# Reading a minibinder interface on NAS-9

The binder covers a surface made largely of loops, with some strand and helix, on the peptidase M12A domain of the Caenorhabditis elegans zinc metalloproteinase NAS-9. It is a helical minibinder of 89 residues.

Target sequence: SAVQKWDIWKPIQYTLDDSLEESDKKDIRDALHEISINTCILFRYNATPKGYHLNYMKVDSTTFCGLSYVGRTDPANPIYLSFQCGDNRGVAMHETMHALGVSHQHLRLDRDKYIKIDWSNIDPQHYDTFAISDAKLYTSYGTKYAYDSIMHYNAYLGAKDPNKPTMIPLVNPQENTPKLGQRAKLTRGDIRLLKKMYCR

Starting binder: NDDDELNPEQEEDFQLLKRYAKQMVKELLQDVPELDSNEEKLASIDEKMDLVLSAFKFMLLIMGDVKVEAKFIKLMKKMKKEAIKKYVN

Co-folded model of the target and the binder:
Amino acid sequence: SAVQKWDIWKPIQYTLDDSLEESDKKDIRDALHEISINTCILFRYNATPKGYHLNYMKVDSTTFCGLSYVGRTDPANPIYLSFQCGDNRGVAMHETMHALGVSHQHLRLDRDKYIKIDWSNIDPQHYDTFAISDAKLYTSYGTKYAYDSIMHYNAYLGAKDPNKPTMIPLVNPQENTPKLGQRAKLTRGDIRLLKKMYCR
Amino acid sequence: NDDDELNPEQEEDFQLLKRYAKQMVKELLQDVPELDSNEEKLASIDEKMDLVLSAFKFMLLIMGDVKVEAKFIKLMKKMKKEAIKKYVN
Repeated sequence: SAVQKWDIWKPIQYTLDDSLEESDKKDIRDALHEISINTCILFRYNATPKGYHLNYMKVDSTTFCGLSYVGRTDPANPIYLSFQCGDNRGVAMHETMHALGVSHQHLRLDRDKYIKIDWSNIDPQHYDTFAISDAKLYTSYGTKYAYDSIMHYNAYLGAKDPNKPTMIPLVNPQENTPKLGQRAKLTRGDIRLLKKMYCR
Repeated sequence: NDDDELNPEQEEDFQLLKRYAKQMVKELLQDVPELDSNEEKLASIDEKMDLVLSAFKFMLLIMGDVKVEAKFIKLMKKMKKEAIKKYVN
């Protein structure tokens, strides 16, 4: 099915669950602010929203960083964040990008021009996680592949041997490998994608 | 001793997955009763269960625990069957 986009004629509503600490809420607000100052997408806090909204919640996990659907969901988009992986603002931004309809960079149709997958270092039961996604989830709106995208996983995703990468850049690998998996900022490519999706 | 049993750490991981998967399924299936036909209800349930599984697939990959993942997939299949029984005539 097609990934559902948000109607941004008015600000996207969001809630902040009682499970969040004040520092967690600040990280989320800062993540939303970075999206808003770089795009036309606005967010508005509403404690009791009546329609589509983002619902940020804290989970007590050392196992994962965040969890979100890709695209708008009815009636709400839960966004689960652990705040235990570092770069908490960036993780919140990454999961919010998922809710906005952005998939992972390494699943793009053109990914094989930009990265080599070392399948021998991935359990076969996880091969579908590295398969190029269906048309509904892979649209890139004409943007270029970006190694530094906040939506790109690091080089070791799914590694059976943690000392060996599973994803190796094909273009300037010495320069580009350390870019994979950054969660510090929206990059120029991330901003361009969001603008093409929402801000024509 | 059952070789298929989860140890305490595995059980904790499974219970985390289960709690949030059930919460997501409950939220997504709220509009299924309002659909006009059994065909639409079945398609909606199938799509929504796939959406939930897709949301978890990278977390399952990172955890790397075959037994926890297998139990989670079994749970998702069970929840799909229960949803069909509940909402489809």

Every structure and binding effect here comes from computation, not measurement. Each variant is built on the incumbent, the best design so far, and compared with it. Mutations always refer to the binder.

## 1. F56A/V66A

Q: Is F56A/V66A predicted to compromise binding relative to the starting design?

A: Yes, it is. Originally, Phe56 in helix 2 rests on the target's Leu67, and Val66 in helix 3 on its Gln125. Alanines probably give up that packing, but the variant cannot be placed reliably, and neither mutation can be blamed alone.

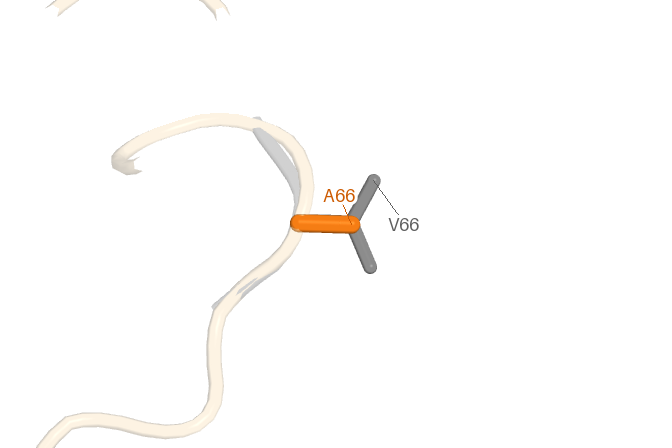
V66A, with the old binder overlaid on the new pose, the old side chain gray and the new orange; target residues, otherwise blue, are too distant to appear. The close-ups each come from a single predicted structure, whose polar contacts are dashed; the text follows the consensus of the predictions, so the two can differ.

## 2. M24W

Q: Would M24W be expected to bind better or worse than the incumbent?

A: Neither; about the same. Met24 in helix 1 lies against the target's Leu67, Tyr69 and Tyr80. With tryptophan the pose is uncertain, so its contacts offer no explanation. Methionine stays.

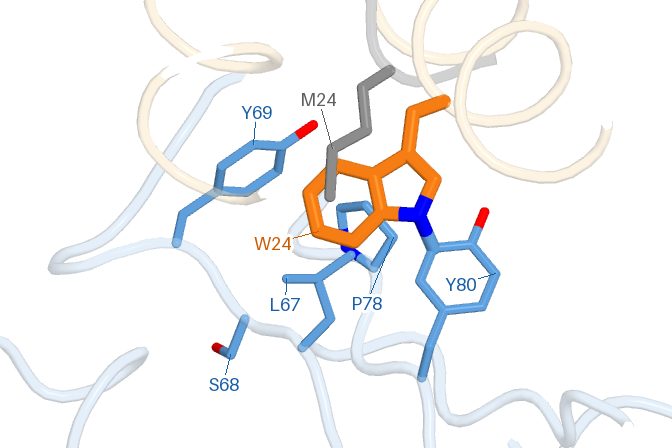
M24W beside target residues Leu67, Tyr69 and Tyr80.

## 3. L61Y

Q: Is L61Y modelled as a poorer binder than the incumbent?

A: Yes, a poorer one. Leu61 in helix 2 nestles among the target's His126, Thr129, Phe130, Leu157 and Gly158. Tyrosine may be too bulky for this niche, although no dependable pose confirms that.

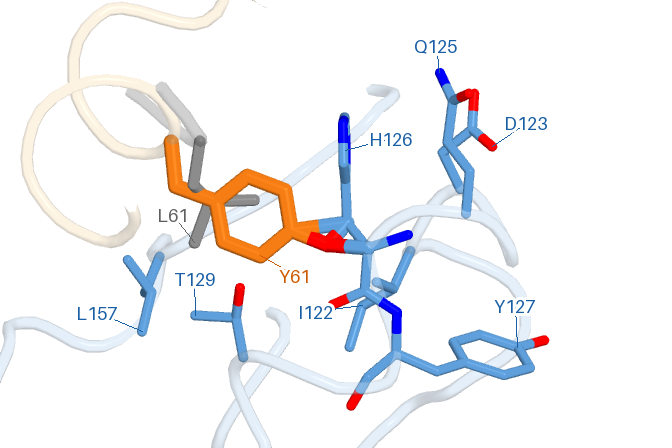
L61Y with target residues His126, Thr129 and Leu157.

## 4. Q23F

Q: Is Q23F predicted to bind more strongly?

A: No, it appears comparable. Gln23 in helix 1 touches the target's Tyr80, and phenylalanine also reaches its Met57. However, the binder's Leu16, Tyr20 and Met24 each lose some packing, perhaps offsetting the gain. The starting design remains the incumbent.

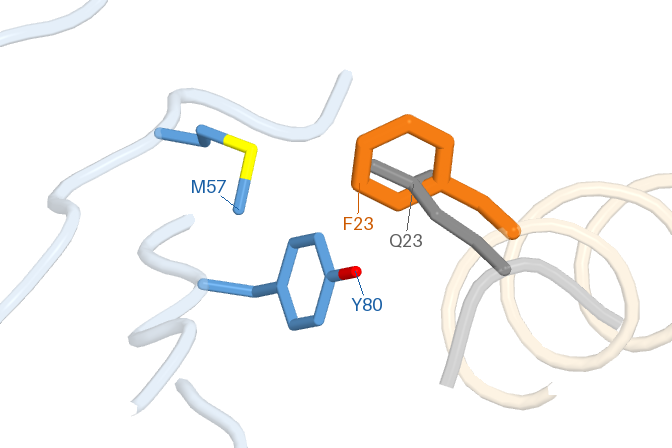
Q23F beside the target's Met57 and Tyr80.

## 5. M59Q

Q: How does M59Q rate for predicted binding?

A: Highly beneficial, most likely. Met59 in helix 2 leans on the target's Phe64. Glutamine keeps that contact and adds a hydrogen bond to the target backbone at Cys65. Its amide plausibly satisfies a polar loop edge that methionine could only cover. This variant becomes the incumbent.

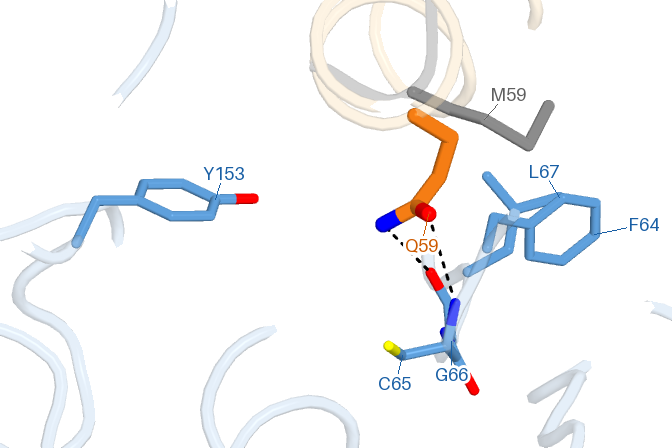
M59Q with target residues Phe64, Cys65 and Gly66.

## 6. I73F

Q: Is I73F expected to compromise binding relative to the incumbent?

A: No, it matches it. Neither side chain at this helix 3 position holds a steady contact with the target. The binder's Gln59 loses its bond to target Cys65, suggesting that this particular bond is not the whole of glutamine's advantage. The incumbent stands.

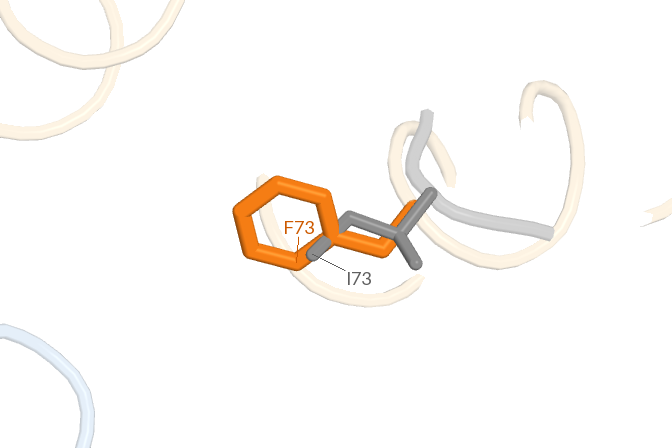
I73F, with no target residue near enough to draw.

## 7. L17M

Q: Would L17M bind better or worse than the incumbent, as modelled?

A: Slightly worse. Leucine and methionine at this helix 1 position both just graze the target's Phe64. Other contacts come and go without clearly explaining the small decline, and leucine stays.

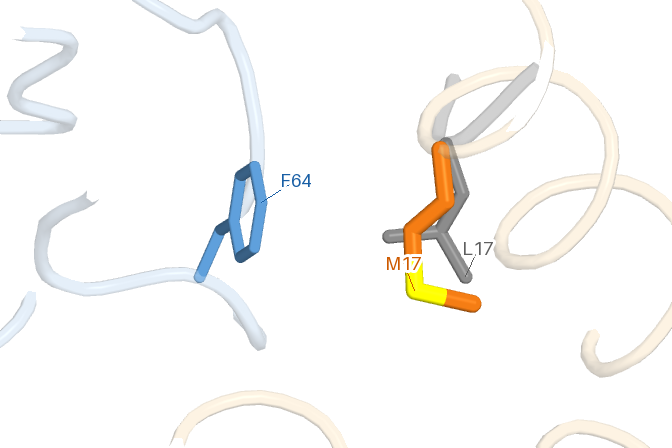
L17M near the target's Phe64.

## 8. D31K

Q: Is D31K predicted to be a poorer binder than the incumbent?

A: No, a slightly better one. Asp31 in helix 1 puts a negative charge near the target's Asp74. Lysine instead lies against that aspartate and forms a salt bridge, presumably turning repulsion into attraction. D31K joins M59Q in the incumbent.

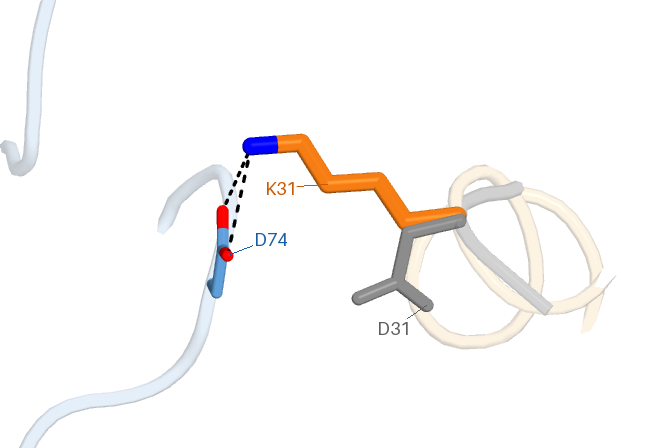
D31K beside the target's Asp74.

## 9. F56L

Q: Is F56L predicted to bind more strongly?

A: No, it appears to bind far more weakly. Leucine still meets the target's Leu67, but the binder's Val52 and Ala55 lose contact with target Tyr69. The larger ring may seat this stretch of helix 2, which would also fit the result for F56A/V66A. Phe56 is retained.

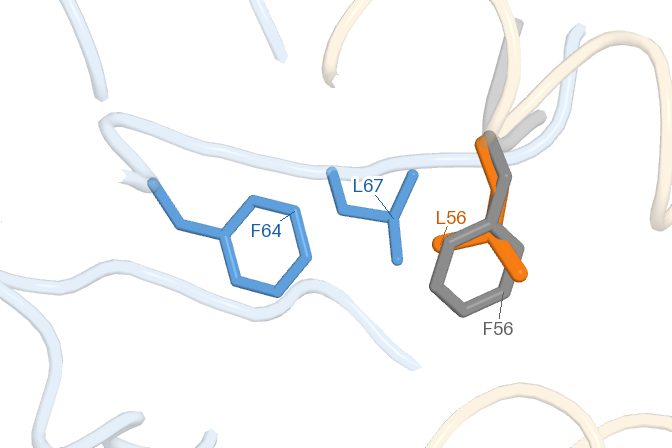
F56L with the target's Phe64 and Leu67.

## 10. E27M/F58E/L61I

Q: How does E27M/F58E/L61I rate for computed binding?

A: Harmful, most likely. Phe58 in helix 2 fills a site lined by the target's His104, His106, Leu107, Thr129, Tyr153 and Leu157. Glutamate trades much of that packing for hydrogen bonds to target His94, His98, His104 and Tyr153, close to the like charge of Glu95.

Met27 in helix 1 adds contact with target Pro78, and Ile61 with target Phe130, while the binder's Leu28, Val52 and Ile62 lose packing. The cost cannot be assigned to one mutation, and the set is dropped.

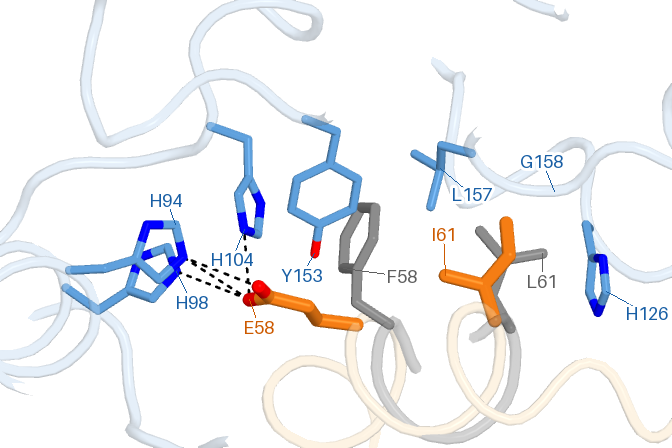
F58E and L61I among target residues His94, His98, His104, His126 and Tyr153.

## 11. Q59I

Q: Does Q59I compromise predicted binding relative to the incumbent?

A: Yes, severely. In this incumbent, Gln59 touches the target's Phe64 and hydrogen bonds to its backbone at Thr63. Isoleucine contacts target Phe64 and Leu67, but its side chain cannot make such a bond. A polar tip seems more useful here than branched hydrophobic bulk, and glutamine stays.

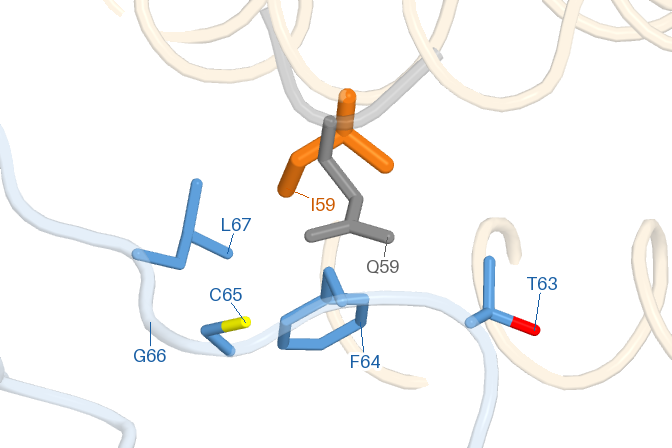
Q59I beside target residues Thr63, Phe64, Cys65 and Leu67.

## 12. L61N

Q: Would L61N be expected to bind better or worse than the incumbent?

A: Far worse. Asparagine occupies leucine's niche and even hydrogen bonds to the target's Thr129 and Gly158 backbone. Those bonds may not repay the cost of stripping water from an amide, and the binder's Leu16, Met24 and Ala55 also lose existing contacts. Leu61 remains.

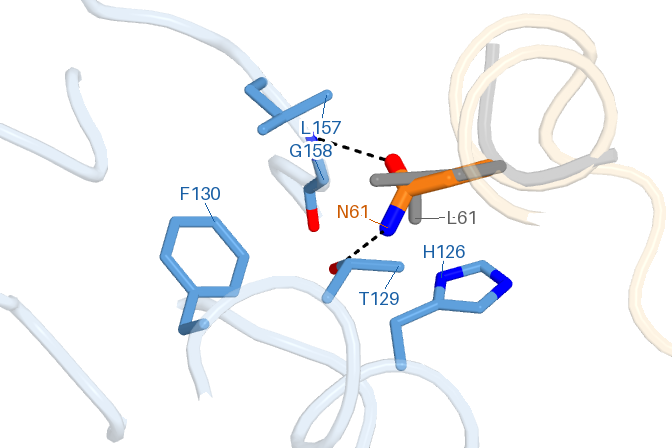
L61N with target residues His126, Thr129, Leu157 and Gly158.

## 13. L28Y/V52K/L61Y

Q: Is L28Y/V52K/L61Y computed to be a poorer binder than the incumbent?

A: Yes, much poorer. The incumbent's Leu28 in helix 1 and Val52 in helix 2 both press on target Tyr69, while its Leu61 fills the niche by target Leu157. The variant has no trustworthy pose. L61Y was unfavorable alone and may contribute, but so may the added ring and charge near Tyr69. None is kept.

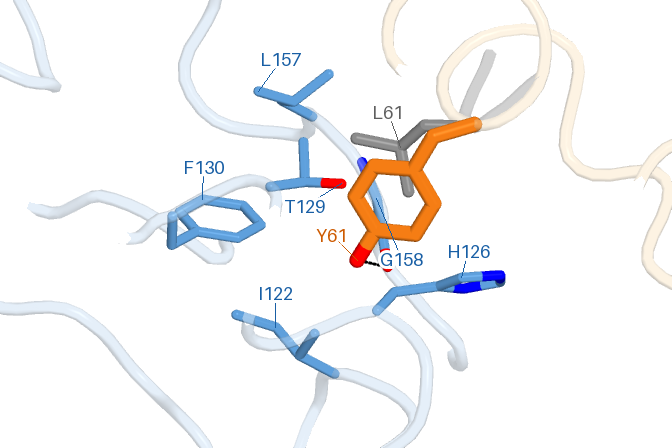
L61Y among target residues His126, Thr129, Phe130 and Leu157.

## 14. Q23V/M24W/F58L

Q: Is Q23V/M24W/F58L predicted to bind more strongly?

A: No, it appears much weaker. Val23 only brushes the target's Tyr80, to which Gln23 was hydrogen bonded. Trp24 extends to target Ser68 and Pro78, but the binder's Leu28 and Val52 come off target Tyr69. Leu58 loses phenylalanine's contacts with target His106, Leu107 and Thr129. Any of these changes could matter, and the incumbent stands.

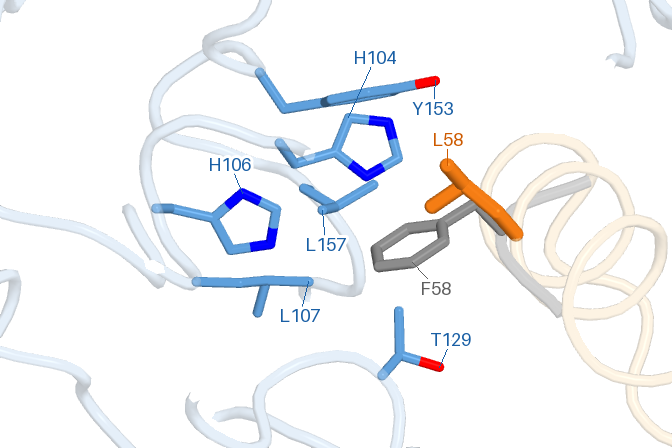
F58L with target residues His104, His106, Leu107, Thr129 and Tyr153.

## 15. Y20I/L28Q/I73F

Q: How does Y20I/L28Q/I73F rate for modelled binding?

A: Slightly beneficial, most likely. In helix 1, Ile20 keeps tyrosine's contacts with target Val59 and Tyr80 and adds Phe64, while Gln28 holds target Tyr69 but lets go of Thr73. Phe73 makes no lasting contact, and I73F alone was neutral earlier. The helix 1 mutations therefore seem the likelier source, though they cannot be separated. All three pass into the incumbent.

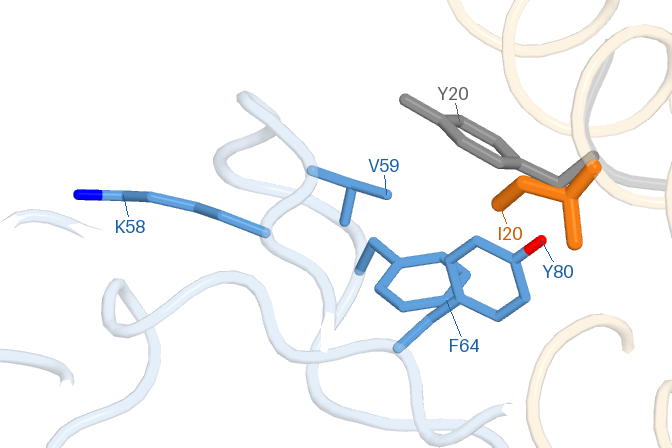
Y20I beside target residues Val59, Phe64 and Tyr80.

## 16. F58D/Q59M

Q: Is F58D/Q59M predicted to compromise binding relative to the incumbent?

A: No, it comes out level. Asp58 packs less widely than phenylalanine but hydrogen bonds to the target's His104. Met59 touches target Phe64 and Leu67 while giving up glutamine's bonds to the backbone of Thr63 and Cys65. Since glutamine far outperformed methionine earlier, aspartate may be compensating, but it is not tested alone. The incumbent is unchanged.

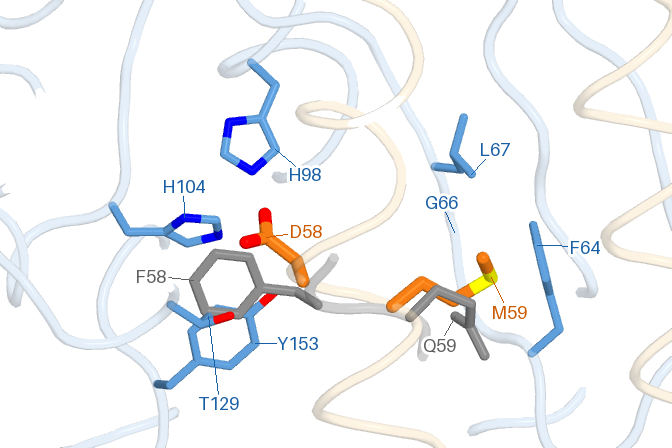
F58D and Q59M with target residues Phe64, Leu67, His104 and Tyr153.

## 17. V52I/F58E

Q: Would V52I/F58E be expected to bind better or worse than the incumbent?

A: Slightly better. Ile52 keeps valine's contact with the target's Tyr69. Glu58 still lies against target His104 and Tyr153, hydrogen bonds to His94, His98 and His104, and forms a salt bridge with Arg183, although the target's Glu95 is close by.

That bridge is absent in variant 10 and may help offset the lost aromatic packing. The accompanying mutations also differ, however, so glutamate cannot take sole credit. Both mutations are kept.

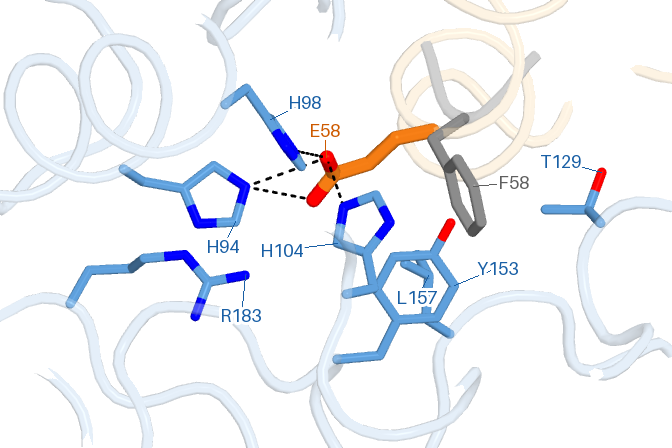
F58E among target residues His94, His98, His104, Tyr153 and Arg183.

## The resulting design

The best design overall is variant 17: NDDDELNPEQEEDFQLLKRIAKQMVKEQLQKVPELDSNEEKLASIDEKMDLILSAFKEQLLIMGDVKVEAKFFKLMKKMKKEAIKKYVN

It carries Y20I/L28Q/D31K/V52I/F58E/M59Q/I73F and is predicted to bind far better than the start, with a confidently modelled interface.

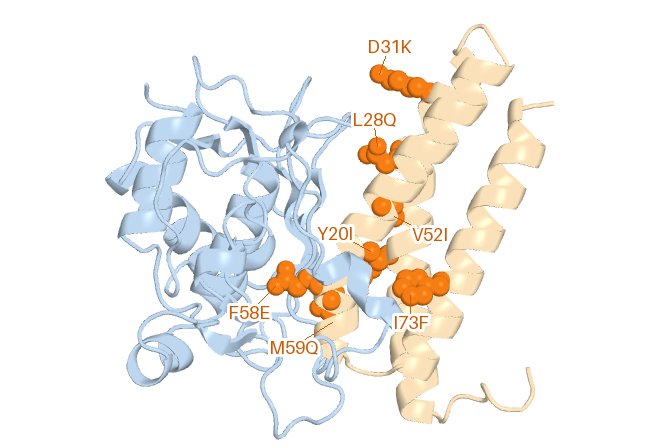
The final complex, with the target pale blue, the binder pale orange and side chains that differ from the start as orange spheres.

## What this target wants from a binder

The predictions favor a mix of packing and polar contacts along binder helix 2. The clearest gain comes from glutamine at position 59, which can both rest on the target's Phe64 and bond to the neighboring backbone. Position 56 favors phenylalanine against target Leu67, and position 61 favors leucine in the niche formed by target His126, Thr129 and Leu157. Position 58 accommodates phenylalanine or an acidic side chain facing the target's histidines, though the support for an acid comes only from combined mutations.

On helix 1, the predictions modestly favor a positive charge at position 31, opposite target Asp74. The best design also covers the target's Phe64, Tyr69 and Tyr80 with hydrophobic side chains, including Leu16, Ile20 and Met24 from helix 1 and Ile52 from helix 2.

They argue against shrinking Phe56, putting a branched hydrophobic residue at 59, or making position 61 bulky or polar. Extra hydrogen bonds alone are no guarantee: the predictions favor them where the surrounding surface suits a polar group and the binder's other packing largely survives.